Biochemist: The target is a gamma-glutamylcyclotransferase AIG2-like domain-containing protein from Rhodobacterales.

Target sequence: MTNFFGYGSLVNLKTHKYLNPHPTEIEGWKREWVSSSIHNIAFLSVIPCNFTILQGMRASTKNIGWHALDSRETGYKRHDLPQYGMQMYIGDPAYIDKNIKKPILLSYLDCVIQGFYQHFGREGVAAFFQTTNNWDHPILDDRNSPQYPRSTILSENELNLVNKHLENL

Starting nanobody, numbered sequentially: QVQLVESGGGLVQPGGSLRLSCVASGFTISRFFMNWFRQAPGKEREFVAGVNPDGSYQYYADSVKGRFTVSRDDAKNTVYLQMNSLKPEDTGVYYCKRGVYGSSGELWGQGTQVTVSS

This is the structural model for those sequences.
């Protein structure tokens, strides 16, 4: 099995060069923000949620391999999606702190939303917000000095889109 | 009524070409990722090609890259699949699919048969 499903930053094709990417969906899962137990940040994971459709990006590890992707996804475990022929990364409970709401880096959220905007348009960005739980984490605006290692440069339109959705939270 | 209707399928010899059309009604395609899938007898549906809402990205399965071209014409509410250099393994029913929007479920067309045979 060489295919993965990305539901966060892996949707942004500026962050990797895995083979044959294309947009897809899986049923029965919803995104959620969770706090890292080893870093002072929140990150995206998924939780089972009946009848929810989750948009994301399918790609193949055949060109680069799983080892590099596992290294990028430190703090996650691979989870089989056998009905889709894919694997996805779910936050490892050993690396999740359930007692504190650590901040979401705005540079991380920008990267994720840019990916959804590019591949799913404005409606995909709206769906990202609608299919993501736990928005009660503080948001750290690090745009002037991005702390997310795979941060990207957003256009004015992309920044305005992210800001608009944050205002509606 | 919201629907997708495919047309343009048929019988063609190996090496031939076909152009499939998918006309949407009851909604406008301009907001949606639009897809083509196909299903050969006894096999699961497989992704063939797709185009994002503003048309800036096209996606292809490995098996069709360089031979097929997906496009959209939002003014005509239509998605196209130009299939060139057709092979017997391209035989199947070709389906148009609208990507998910909000809480709306997926939407599939009825399919159009493509048969590549000498």
């Amino acid at each position: 099995m060489t295919n993965f499903f990305g539901y966060g930053s892996l949707v942004n094709l500026k962050t990797h060069k895995y083979l044959n990417p294309h947009p897809t969906e899986i049923e029965g899962w919803k995104r959620e923000w969770v706090s890292s137990s080893i870093h002072n940040i929140a990150f995206l994971s998924v939780i089972p949620c009946n009848f929810t459709i989750l948009q994301g990006m399918r790609a193949s590890t055949k060109n680069i391999g799983w080892h590099a992707l596992d290294s990028r996804e430190t703090g996650y475990k691979r989870h089989d999606l056998p009905q889709y022929g894919m694997q996805m990364y779910i936050g490892d409970p050993a690396y999740i702190d359930k007692n504190i709401k650590k901040p979401i880096l705005l540079s991380y959220l920008d990267c994720v939303i840019q990916g959804f905007y590019q591949h799913f348009g404005r409606e995909g960005v709206a769906a990202f917000f609608q299919t993501t739980n736990n928005w009660d984490h503080p948001i750290l605006d690090d745009r002037n000095s991005p702390q997310y290692p795979r941060s990207t440069i957003l256009s004015e339109n992309e920044l305005n889109l992210v800001n608009k959705h944050l205002e509606n939270l | 009524q919201v629907q997708l209707v495919e047309s343009g399928g048929g019988l063609v010899q190996p090496g031939g070409s076909l152009r499939l059309s998918c006309v949407a009604s009851g909604f406008t395609i301009s907001r949606f990722f639009m897809n083509w899938f196909r299903q050969a007898p006894g096999k699961e549906r497989e992704f063939v090609a797709g185009v994002n809402p503003d048309g800036s990205y096209q996606y292809y399965a490995d098996s069709v890259k360089g031979r097929f071209t997906v496009s959209r014409d939002d003014a005509k509410n239509t998605v196209y699949l130009q299939m060139n250099s057709l092979k017997p393994e391209d035989t199947g029913v070709y389906y148009c699919k609208r990507g998910v929007y909000g809480s709306s479920g997926e939407l599939w067309g009825q399919g159009t048969q493509v048969t590549v045979s000498s």

Structural biologist: Every structure and binding outcome here is a computer prediction, not a measurement.

Biochemist: Good or bad for binding: Tyr59→Asp, in the nanobody's CDR2?

Structural biologist: Bad, by prediction. Neither version has a reliable pose, so contacts cannot explain it. The starting design remains the incumbent.

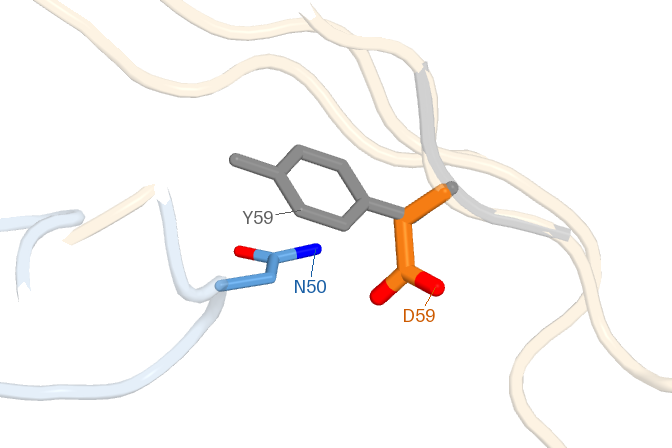
Tyr59→Asp near target Asn50, with the old binder overlaid on the new pose (old side chain gray, new orange, target blue). In every panel, a dashed line is a polar contact in that particular model; a bond that most other predictions lack is treated as absent in the text.

Biochemist: Which way does Val100→Gly, in CDR3, shift affinity?

Structural biologist: Sharply upward, in the model. A credible pose appears, with the Gly100 backbone hydrogen-bonding to target Glu25. Glycine may allow a bend or close approach that valine hinders. This becomes the incumbent.

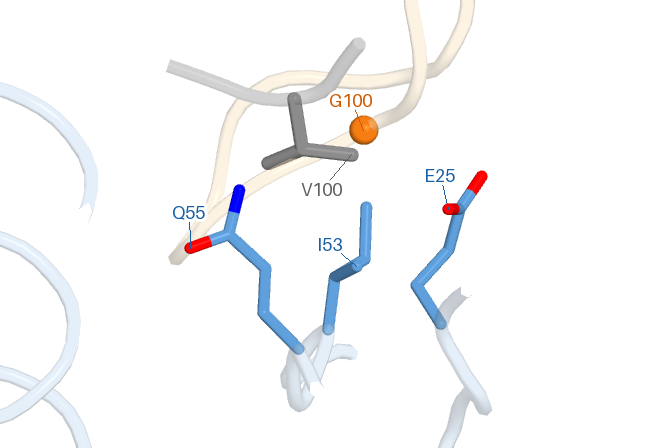
Val100→Gly with target Glu25, Ile53 and Gln55.

Biochemist: Is Ser56→Gln, in CDR2, a gain-of-binding variant?

Structural biologist: No, it is predicted to lose heavily. Serine hydrogen-bonds to target Gln118, whereas glutamine leaves no dependable pose. Though also polar, it may be too long for that spacing.

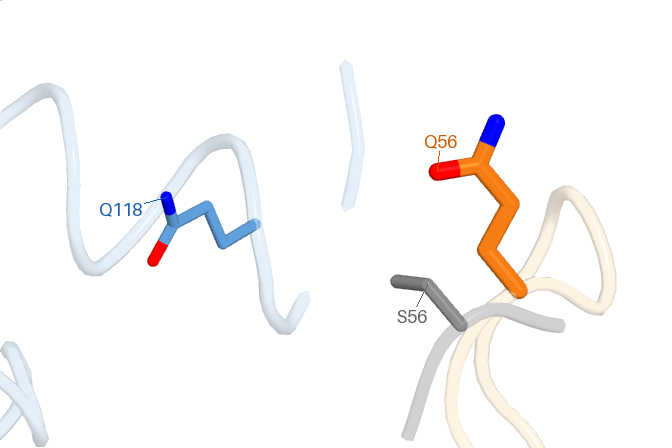
Ser56→Gln with target Gln118.

Biochemist: Is Tyr59→Leu good or bad?

Structural biologist: Very bad, as computed. Tyr59 lies against target His22, Pro23 and His119, and hydrogen-bonds to His119. Leucine has neither the flat ring nor the hydroxyl, and the pose becomes uncertain.

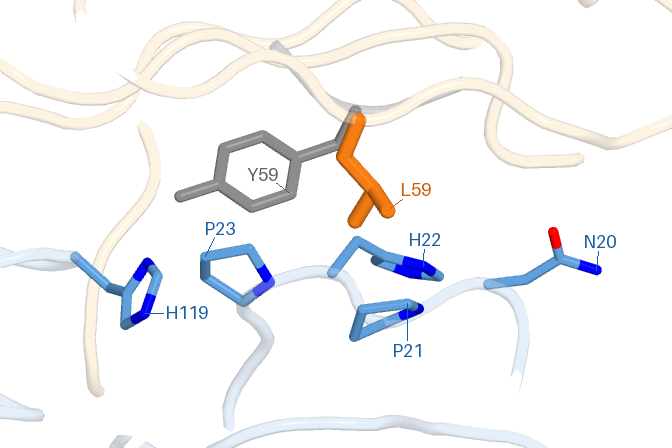
Tyr59→Leu overlaid on the earlier pose, with target Asn20 to Pro23 and His119.

Biochemist: Predict the direction for Asn52→Glu, in CDR2.

Structural biologist: Downward; affinity likely drops steeply. Asn52 hydrogen-bonds to the backbone of target Gln118 and rests on His119. Glutamate is longer and cannot donate that bond, which may be why no convincing pose remains.

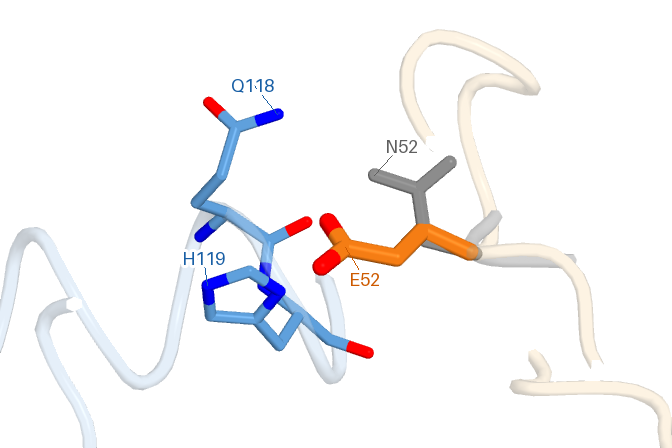
Asn52→Glu overlaid on the earlier pose, with target Gln118 and His119.

Biochemist: Does Gly100→Phe gain binding?

Structural biologist: No, the model says it loses. The ring reaches target Gln55, Glu123 and Gly124, but the backbone bond to Glu25 goes. The binder's Tyr101 also leaves Gln55, and its Gly102 loses a backbone-to-backbone hydrogen bond with target Ile53. New packing apparently cannot repay disturbing the loop.

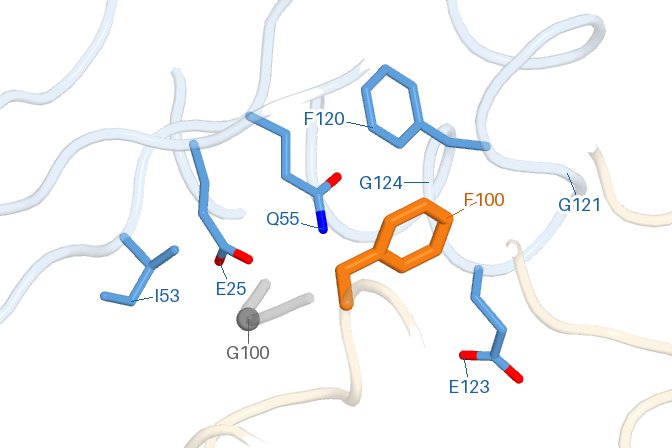
Gly100→Phe with target residues including Glu25, Ile53, Gln55, Glu123 and Gly124.

Biochemist: Good or bad: Tyr101→Arg, in CDR3?

Structural biologist: Very good, by prediction. Arginine keeps tyrosine's contacts with target Gln55 and Ala127 and adds Glu123. Its positive charge plausibly suits that acidic neighbor, though no salt bridge is modelled. Elsewhere, the binder's Phe32 and Pro53 lose contact with target Glu123 and Gly121, respectively, and its Asp62 trades a hydrogen bond to target Asn20 for packing. Arg101 joins Gly100 in the incumbent.

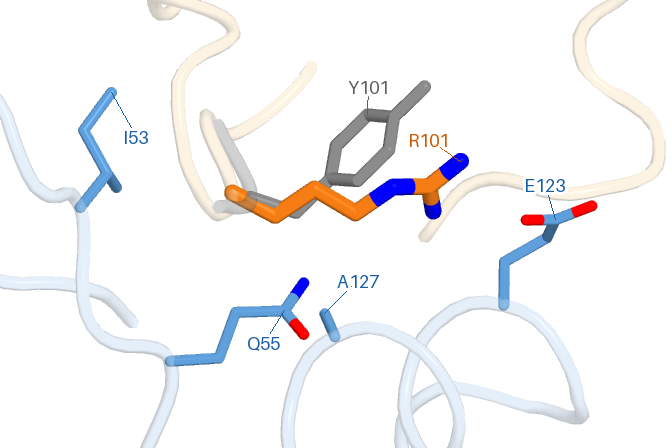
Tyr101→Arg with target Ile53, Gln55, Glu123 and Ala127.

Biochemist: Where does Ser104→Thr, in CDR3, move affinity?

Structural biologist: In neither direction; it is likely about unchanged. Both residues only graze target Ile53, so the extra methyl seems to have little to do. The incumbent keeps serine.

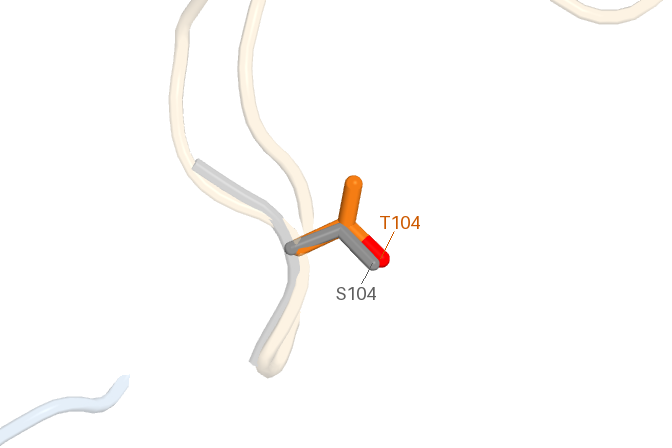
Ser104→Thr, with no target residue close enough to draw.

Biochemist: Should Arg101→Glu count as a gain of binding?

Structural biologist: No, a large loss is expected. Arginine sits against target Gln55, Glu123 and Ala127, while glutamate gives no trustworthy pose. Repulsion from Glu123 would fit the order here: positive best, then neutral, then negative.

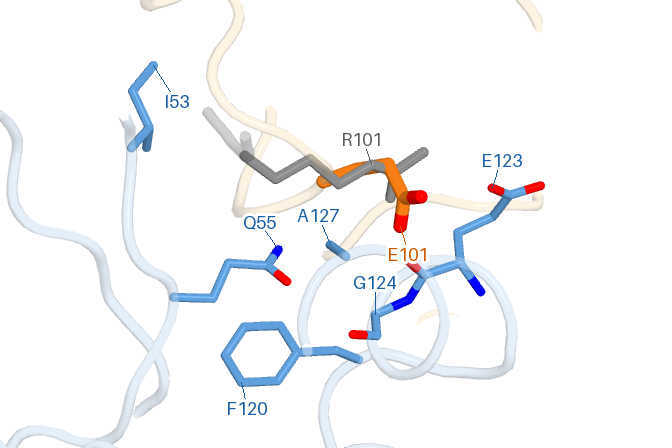
Arg101→Glu overlaid on the earlier pose, with target residues including Gln55, Glu123 and Ala127.

Biochemist: Is Arg31→Lys, in CDR1, good or bad?

Structural biologist: Good, in the model. Both positive side chains pack against target Glu123, so the local contacts do not explain the gain. Farther away, framework Asp62 recovers its hydrogen bond to target Asn20, perhaps through a subtle reseating. Lys31 enters the incumbent.

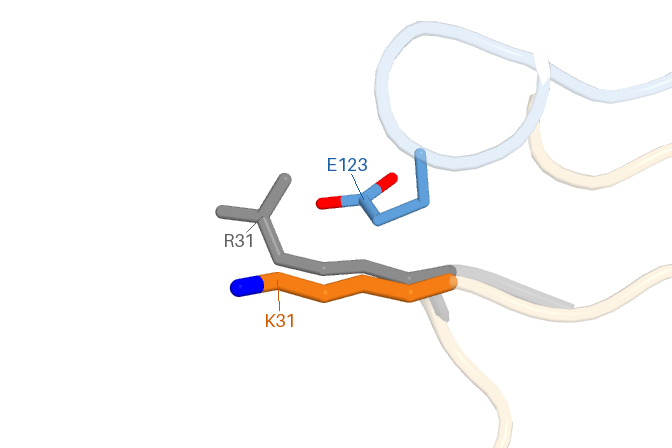
Arg31→Lys with target Glu123.

Biochemist: Which way does Tyr57→Lys, in CDR2, shift affinity?

Structural biologist: Far downward, by prediction. Tyrosine lies against target Gln118 and His119, but lysine finds no lasting contact. The pose shifts, the binder's Asn52 leaves His119, and its Asp62 loses the bond to Asn20. The ring probably helps seat the whole nanobody.

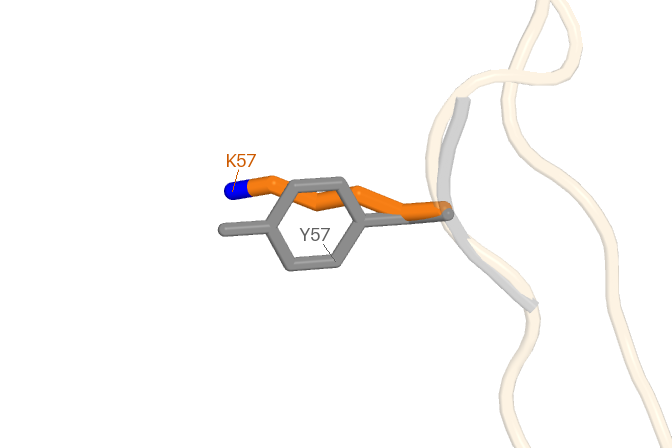
Tyr57→Lys, with the old binder overlaid on the new pose and no target residue close enough to draw.

Biochemist: Is Tyr59→Trp a gain-of-binding variant?

Structural biologist: No, computed binding falls sharply. Tyrosine's fit against target His22, Pro23 and His119 gives way to an unreliable pose. Aromaticity alone seems insufficient: tryptophan is bulkier and lacks the hydroxyl suited to bonding with His119.

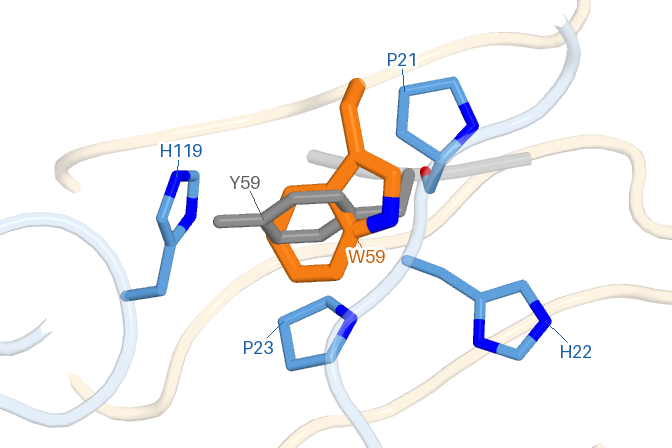
Tyr59→Trp with target Pro21, His22, Pro23 and His119.

Biochemist: Good or bad: Tyr59→Leu, now with Arg101 and Lys31 present?

Structural biologist: Very bad again, as predicted, with no settled pose. The gains elsewhere apparently cannot replace tyrosine's packing and its hydrogen bond to target His119.

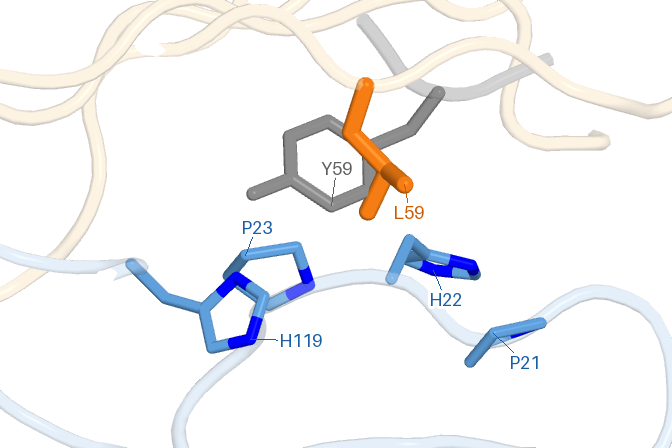
Tyr59→Leu with target Pro21, His22, Pro23 and His119.

Biochemist: Predict the direction for Gly100→Ser.

Structural biologist: Downward; affinity likely drops a long way. Glycine's backbone bonds to target Glu25, but serine yields no credible pose. Even a small side chain may disfavor the loop shape that glycine permits.

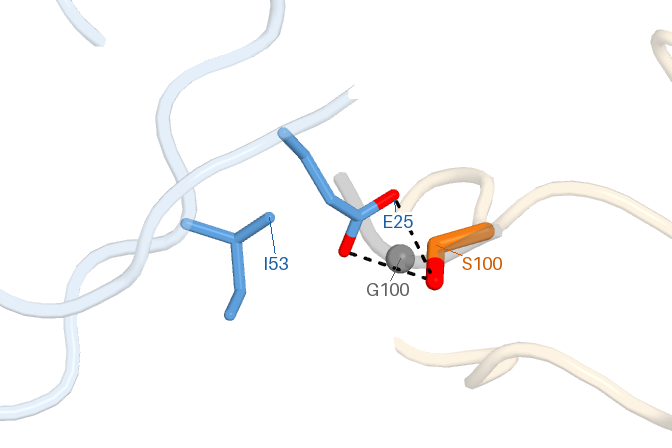
Gly100→Ser with target Glu25 and Ile53.

Biochemist: Does Gly100→Pro gain binding?

Structural biologist: No, it loses heavily in the model, and the pose is again uncertain. Proline restricts the backbone and has no amide hydrogen to offer target Glu25. Valine, phenylalanine, serine and proline all trail glycine, suggesting that backbone freedom matters here.

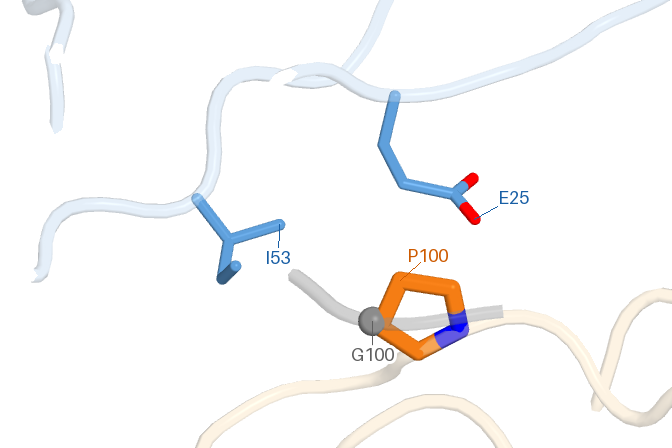
Gly100→Pro with target Glu25 and Ile53.

Biochemist: Which design is best overall?

Structural biologist: The one carrying Arg31→Lys/Val100→Gly/Tyr101→Arg, which has a confidently modelled interface and far better predicted binding than the start.

Its sequence: QVQLVESGGGLVQPGGSLRLSCVASGFTISKFFMNWFRQAPGKEREFVAGVNPDGSYQYYADSVKGRFTVSRDDAKNTVYLQMNSLKPEDTGVYYCKRGGRGSSGELWGQGTQVTVSS

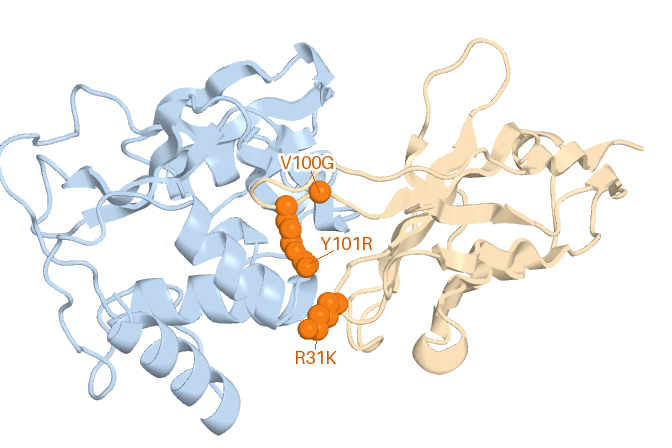
The final complex, target pale blue and binder pale orange, with side chains that differ from the start as orange spheres.

Biochemist: What does this target want from a binder?

Structural biologist: The predictions favor a CDR2 fitted around target Gln118 and His119: short hydrogen-bonding side chains at Asn52 and Ser56, a ring at Tyr57, and tyrosine specifically at 59, which also covers target His22 and Pro23.

In CDR3 they favor glycine at 100, with backbone bonds from Gly100 and Gly102 to target Glu25 and Ile53. Beside target Glu123 they prefer positive residues, Arg101 and Lys31. Position 104 tolerates serine or threonine.

Other modelled contacts go untested by substitution. The binder's Lys97 forms a salt bridge with target Glu25, although its Glu106 puts a like charge nearby. Its Phe33, Phe47 and Pro53 meet target Pro23, His22 and Phe120, respectively, and its Asp62 and Lys65 hydrogen-bond to Asn20.

The predictions argue against any side chain at 100, negative charge at 101, longer residues at 52 or 56, and replacing either Tyr57 or Tyr59.